Student: The target is a TIGR00156 family protein from Enterobacteriaceae, and the binder is a nanobody. Target sequence: MVSSVEQPGYVQGGFTGPAPTQTSVSQAKKQWDDAWVVLEGNIIRQVGHELYEFRDSSGTVYVDIDNKYWMGQTASPADKVHIEGEVDRDWDGIKIDVKNIRVMK
Starting design: QVQLQESGGGLVQPGGSLRLSCAASGSISSFDTMGWYRQDPGKGRELVALITNGGSTIYAGSVKGRFTISRDNAKNTVYLEMSSLKPEDTAVYYCNARIYYGRLDYKKFWGQGTQVTVSS
Which part of the target does the binder sit on?

Tutor: A strongly acidic patch. The target's D88, D90 and D92 lie close together, with D33, D34, D64, E50 and D66 nearby. Among them are some less charged spots: W91, H49, L51, Y62, G93 and the backbone of K95. Most of the starting binder's contacts come from CDR3, which includes every position from 98 to 108 that we discuss. R98 and K108 form salt bridges with the aspartates, K107 pairs with E50 and D66, and L104 packs on Y62, D92 and G93. From outside CDR3, Y37 reaches D90, while L47 and L50 pack on W91. Bear in mind that both the structures and the outcomes we discuss are computed; nothing here has been measured.

Student: So if I introduce R98L+Y100R, does binding go down?

Tutor: Yes, it drops a long way in the predictions. In the starting design, binder R98 forms salt bridges with the target's D90 and D92, and Y100 hydrogen-bonds to D92. With the pair, neither new side chain is placed reliably. Leucine has no charge to offer the aspartates, which probably matters, but the two replacements can't be separated. The starting design stays the best.

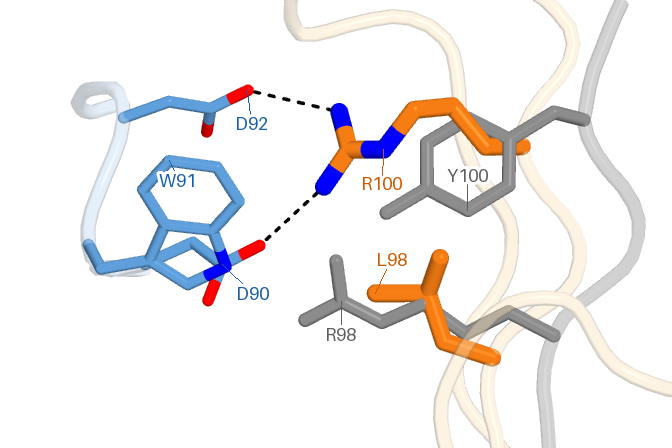
R98L+Y100R beside the target's D90, W91 and D92, with old side chains gray, new ones orange and target residues blue. The close-ups each come from a single predicted structure, whose polar contacts are dashed; the discussion ignores those that don't recur across predictions.

Student: I wonder if you could help me understand the effect of L104I+Y106F on how well the binder recognises the target.

Tutor: Predicted recognition looks essentially the same, so the pair is not carried forward. L104 packs on the target's Y62, D92 and G93, and its backbone hydrogen-bonds to K95; I104 packs on L51 and Y62 instead. Y106 gives up its hydrogen bond to D88, but F106 packs on D92 and gains a backbone hydrogen bond to K95. Elsewhere K107 adds a salt bridge with D64, while Y100 loses its bond to D92. Gains and losses may roughly cancel.

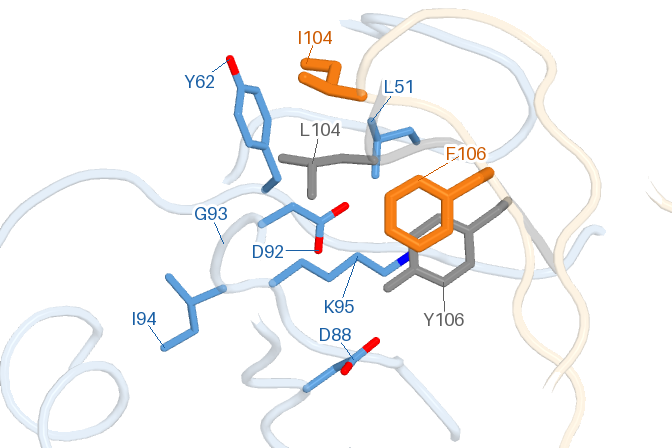
L104I+Y106F with the target's L51, Y62, D88, D92, G93, I94 and K95.

Student: Does the L50D+R103L variant retain less affinity for the target than the best design so far?

Tutor: Yes, it is predicted to retain much less. L50, in CDR2, packs on the target's W91, and the side chain of R103 hydrogen-bonds to the backbone of D92. Neither replacement settles into a dependable position. Putting a negative aspartate near an acidic patch is a likely problem, though losing R103 may contribute too. The starting design still leads.

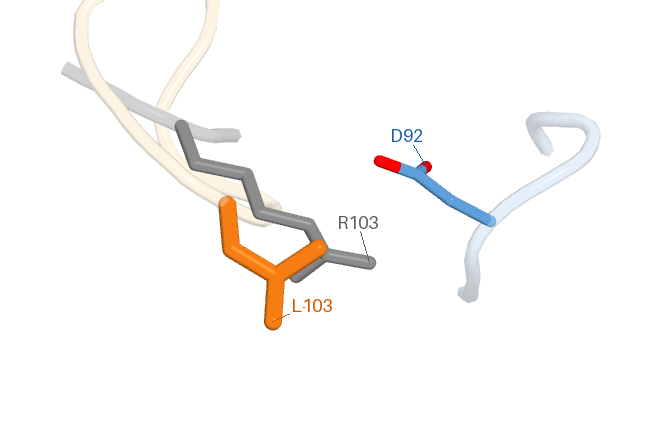
R103L near the target's D92.

Student: Would D105Y+Y106N hurt how this binder sticks to the target?

Tutor: Yes, it's predicted to hurt badly. D105 packs on the target's G48, H49 and L51, and its side chain hydrogen-bonds to the backbone of H49. Y106 hydrogen-bonds to D88 and packs on K95. The model can't place either new residue with confidence. Tyrosine is much bulkier than aspartate, so it may not fit the same space, but the pair doesn't show which change costs more. The starting design is kept.

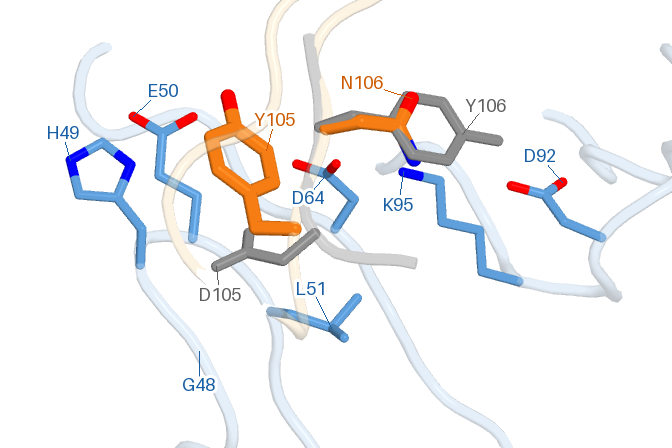
D105Y+Y106N, laid onto the earlier design's pose, with the target's G48, H49, E50, L51, D64, D92 and K95.

Student: Which direction does the affinity for the target move with I58F+Y101W?

Tutor: Upward, by prediction, and plainly so. Position 58, in CDR2, has no steady target contact before or after. Position 101 packs on the target's H49 either way, and tryptophan's larger aromatic surface may do that better. Still, the contacts alone don't explain the gain, and F58 can't be ruled out as a contributor. Both replacements are carried forward.

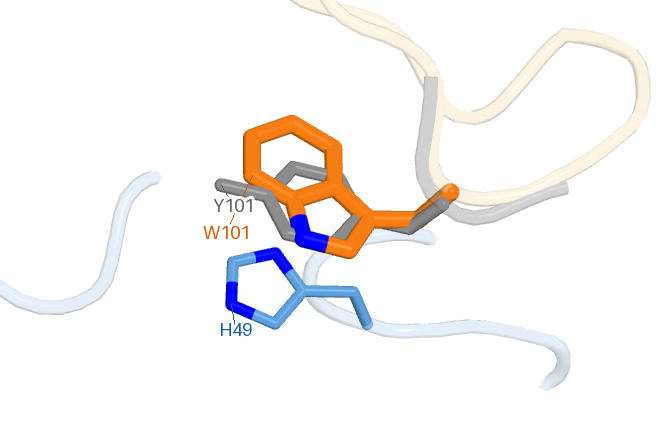
Y101W against the target's H49.

Student: So if I introduce W101R+L104G into that new best design, does binding go down?

Tutor: Yes, the predicted drop is large. W101 had been packing on the target's H49, and L104 on Y62, D92 and G93; neither replacement has a trustworthy placement. Glycine has no side chain to pack with, and arginine isn't aromatic, so both could plausibly cost something. The best design so far keeps W101 and L104.

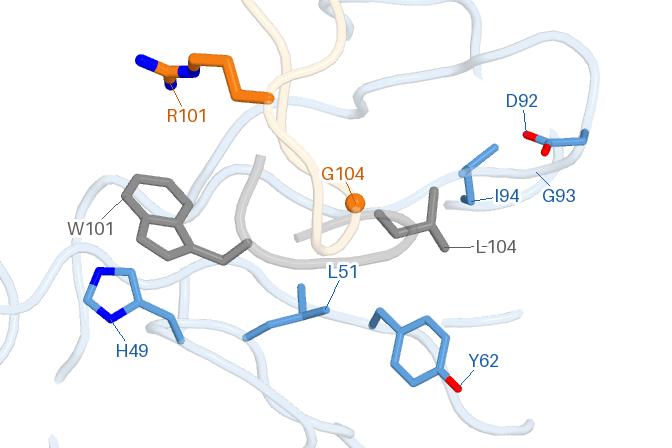
W101R+L104G with the target's H49, L51, Y62, D92, G93 and I94.

Student: I wonder if you could help me understand the effect of K108R on how well the binder recognises the target.

Tutor: Predicted recognition improves, and this replacement stands alone, so the gain belongs to it. K108 forms salt bridges with the target's D88 and D90; R108 keeps those and adds D33 and D34. Arginine's charge is spread over a larger group, which probably lets it serve more aspartates at once. Y106 also starts packing on D88, while R98 loses its packing on W91. R108 is carried forward.

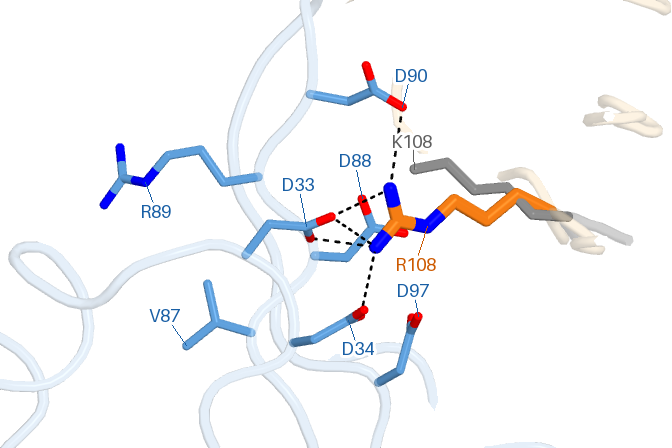
K108R among the target's D33, D34, V87, D88, R89, D90 and D97.

Student: Does the W101M variant retain less affinity for the target than the best design so far?

Tutor: Yes, far less, according to the predictions. W101 packs on the target's H49, whereas M101 has no reliable position. Methionine is greasy but not aromatic, so a likely reading is that grease alone can't replace the ring here. W101 stays.

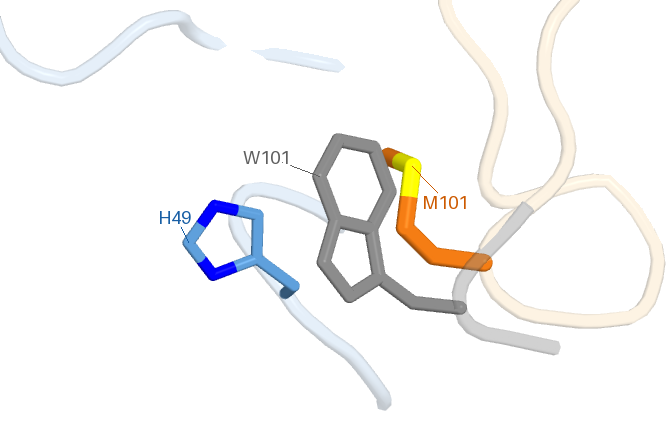
W101M near the target's H49.

Student: Would L50M+Y100S hurt how this binder sticks to the target?

Tutor: No, it should help, if the predictions hold. M50 packs on the target's W91 just as L50 did. Y100 by now only grazes W91 and D92, and S100 has no steady contact at all, so little is given up there. R98 regains its packing on W91, which may be part of the gain, but the two replacements can't be credited separately. Both are carried forward.

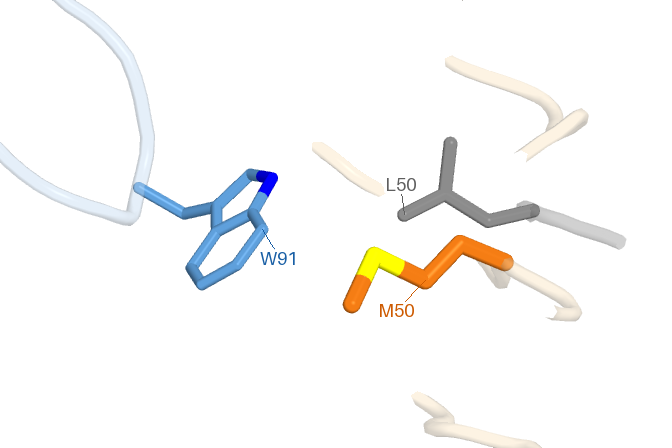
L50M against the target's W91.

Student: Which direction does the affinity for the target move with W101F?

Tutor: Downward, and by a large predicted margin. That is hard to read from the contacts, because F101 still packs on the target's H49 as W101 does. Phenylalanine is smaller and lacks tryptophan's polar N–H, which may matter, but the contacts don't show why. W101 stays.

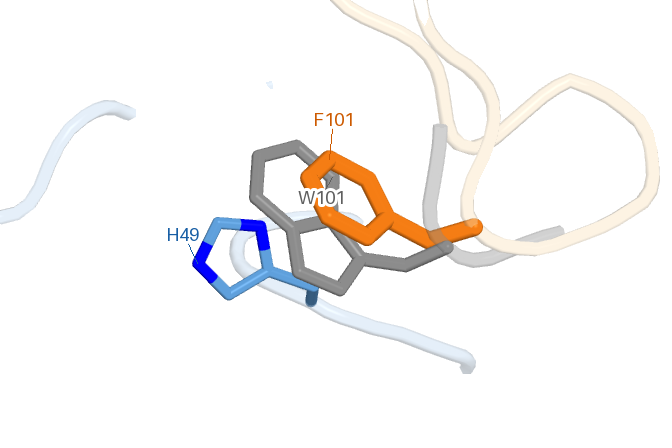
W101F at the target's H49.

Student: So if I introduce L104E, does binding go down?

Tutor: Yes, it falls sharply in the predictions. L104 packs on the target's Y62, D92 and G93, with its backbone bonded to K95, and E104 finds no dependable place. A negative charge close to D92 is probably unwelcome. L104 stays.

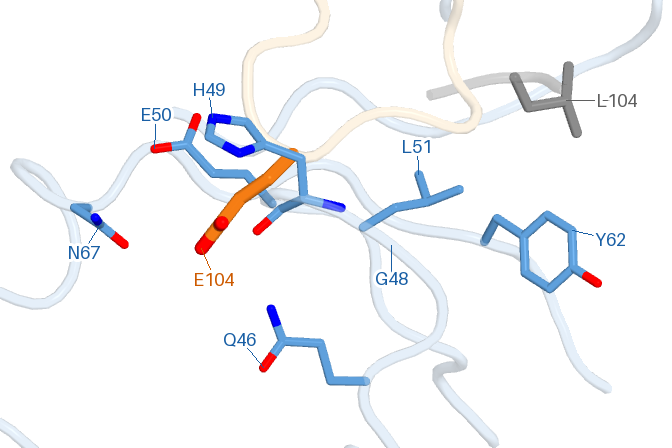
L104E, laid onto the earlier design's pose, with the target's Q46, G48, H49, E50, L51, Y62 and N67.

Student: I wonder if you could help me understand the effect of L104P+Y106H on how well the binder recognises the target.

Tutor: Predicted recognition suffers badly. In the best design so far, the backbones of L104 and Y106 both hydrogen-bond to the target's K95, and the side chain of Y106 also reaches D88. Neither new residue is confidently placed. Proline has no backbone N–H and is rigid, so it may disturb this stretch, though histidine could share the blame. Neither is kept.

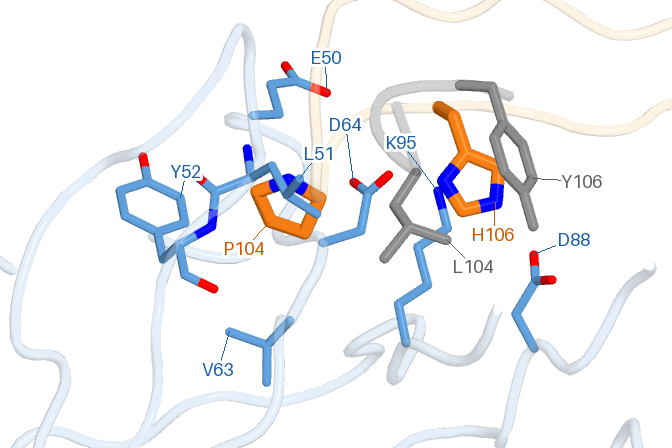
L104P+Y106H, laid onto the earlier design's pose, with the target's E50, L51, Y52, V63, D64, D88 and K95.

Student: Does the L104I+Y106W variant retain less affinity for the target than the best design so far?

Tutor: Yes, much less is predicted, even though many contacts survive. I104 packs on the target's L51 and Y62 and keeps the backbone bond to K95, but loses D92 and G93. W106 still hydrogen-bonds to D88 and packs on D90, G93 and K95. Meanwhile Y37 no longer packs on D90, and R108 loses its salt bridge with D34. Tryptophan's extra bulk may push neighbours aside, but that is only a guess for a paired change. L104 and Y106 stay.

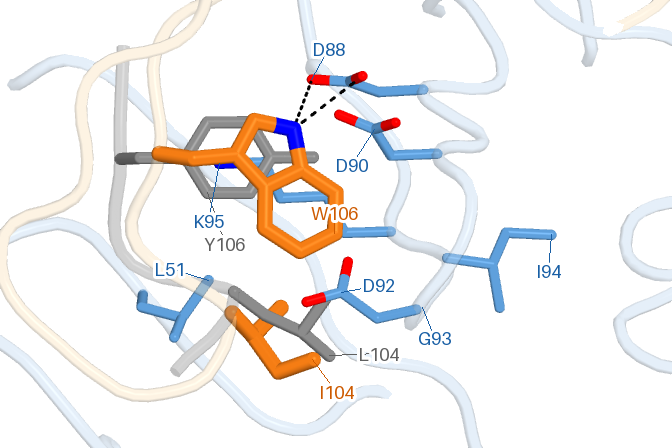
L104I+Y106W with the target's L51, D88, D90, D92, G93, I94 and K95.

Student: Would R98E+K107W hurt how this binder sticks to the target?

Tutor: Yes, severely, by prediction. R98 forms salt bridges with the target's D90 and D92 and packs on W91, while K107 now makes only slight contact with D66. The new side chains have no settled positions. Glutamate puts a negative charge where the target is already negative, so repulsion is the likely trouble, with tryptophan's share unknown. R98 and K107 stay.

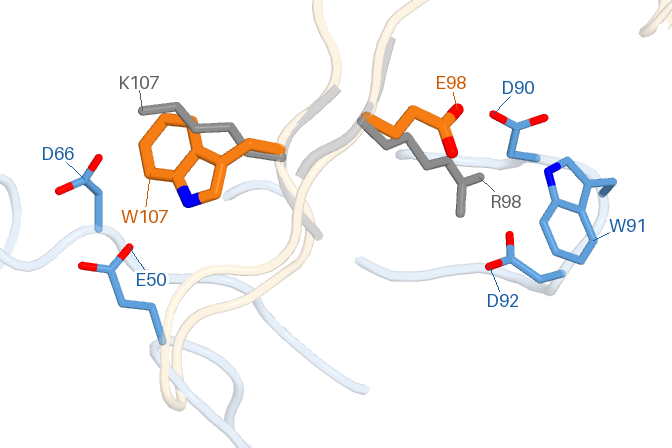
R98E+K107W, laid onto the earlier design's pose, with the target's E50, D66, D90, W91 and D92.

Student: Which direction does the affinity for the target move with R108N?

Tutor: Downward, a long way, in the predictions. R108 holds salt bridges with the target's D33, D34, D88 and D90; N108 has only a faint contact with D88. Asparagine is short and uncharged, so losing those charge pairs is the probable reason. R98 also stops packing on W91. R108 stays.

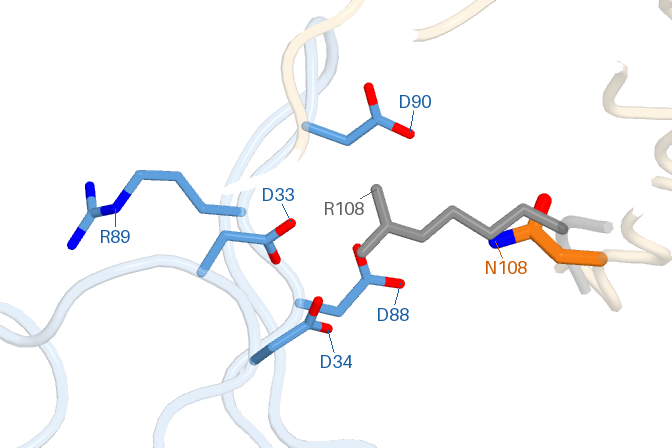
R108N among the target's D33, D34, D88, R89 and D90.

Student: So if I introduce D105L, does binding go down?

Tutor: Yes, the predicted loss is large. D105 sits uncomfortably near the target's D64, a like charge, yet L105 is no improvement. It keeps the packing on L51 but loses G48, H49 and the hydrogen bond to the H49 backbone, which leucine's side chain cannot make. W101 loses H49 as well, and new contacts from Y37 and R45 don't appear to compensate. D105 stays.

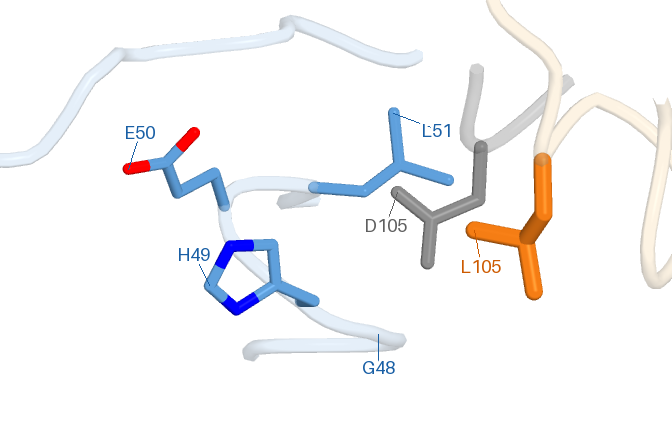
D105L with the target's G48, H49, E50 and L51.

Student: I wonder if you could help me understand the effect of L104V on how well the binder recognises the target.

Tutor: Predicted recognition suffers greatly, for so small a change. V104 still packs on the target's Y62, but the contacts with D92 and G93 and the backbone bond to K95 are gone. Valine is shorter than leucine, so it probably fills the spot less well. L104 stays.

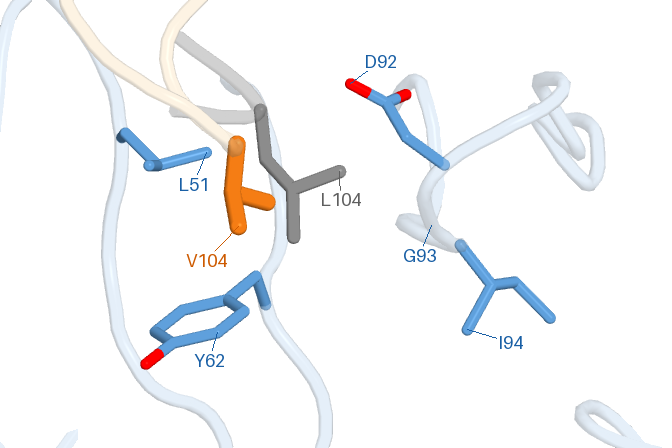
L104V with the target's L51, Y62, D92, G93 and I94.

Student: Does the W101T+Y106E variant retain less affinity for the target than the best design so far?

Tutor: Yes, far less, as modelled. W101 packs on the target's H49, and Y106 bonds to D88 and K95; neither replacement is placed with confidence. Threonine lacks the aromatic ring, and glutamate brings a negative charge towards D88. Either could be costly, and the pair doesn't separate them. Neither is kept.

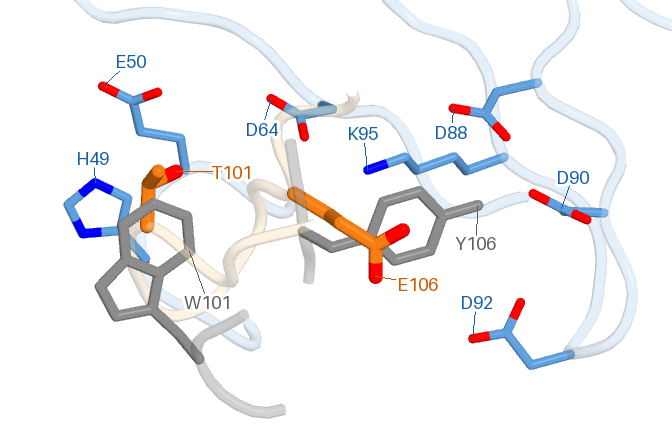
W101T+Y106E, laid onto the earlier design's pose, with the target's H49, E50, D64, D88, D90, D92 and K95.

Student: Which design comes out on top, then?

Tutor: The one that combines I58F, Y101W, K108R, L50M and Y100S. It is predicted to bind far better than the starting design, though its modelled interface earns only moderate confidence. Final design: QVQLQESGGGLVQPGGSLRLSCAASGSISSFDTMGWYRQDPGKGRELVAMITNGGSTFYAGSVKGRFTISRDNAKNTVYLEMSSLKPEDTAVYYCNARISWGRLDYKRFWGQGTQVTVSS

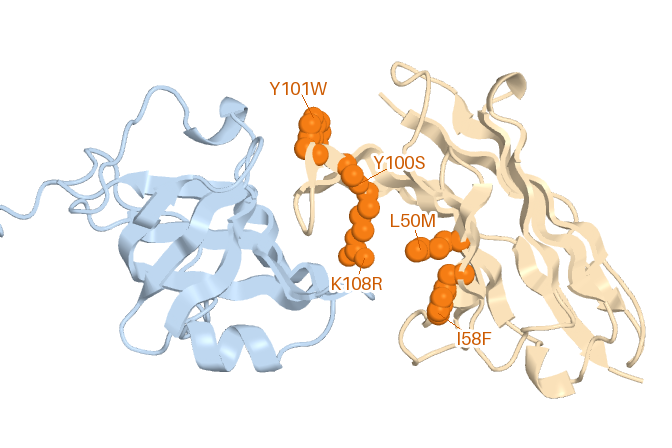
The whole final complex, target pale blue and binder pale orange, with the side chains that differ from the start as orange spheres.

Student: What does this target want from a binder?

Tutor: Above all, the predictions favor positive charge facing the aspartates. At 108, arginine ranks above lysine, and asparagine fails. R98 looks important for the same reason, although both of its replacements came with a partner.

Position 101 favors tryptophan against H49. Phenylalanine and methionine each fail alone, so neither an aromatic ring nor grease is enough by itself. Position 104 favors leucine: valine and glutamate fail alone, and isoleucine at best held level, in a pair on the starting design. D105 is worth keeping for its bond to the H49 backbone, despite D64 nearby; the lone leucine swap fails.

Other lessons are less certain, because those edits came in pairs. Tyrosine looks suitable at 106, where phenylalanine was tolerated once and tryptophan, histidine, asparagine and glutamate all appeared in failing pairs. Position 50 seems to accept leucine or methionine against W91, and Y100 appears dispensable.

What to avoid, then, is adding negative charge opposite the acidic patch, or trimming the side chains at 101, 104 and 108. D105 is a reminder that a negative residue can still earn its place where it has a specific partner.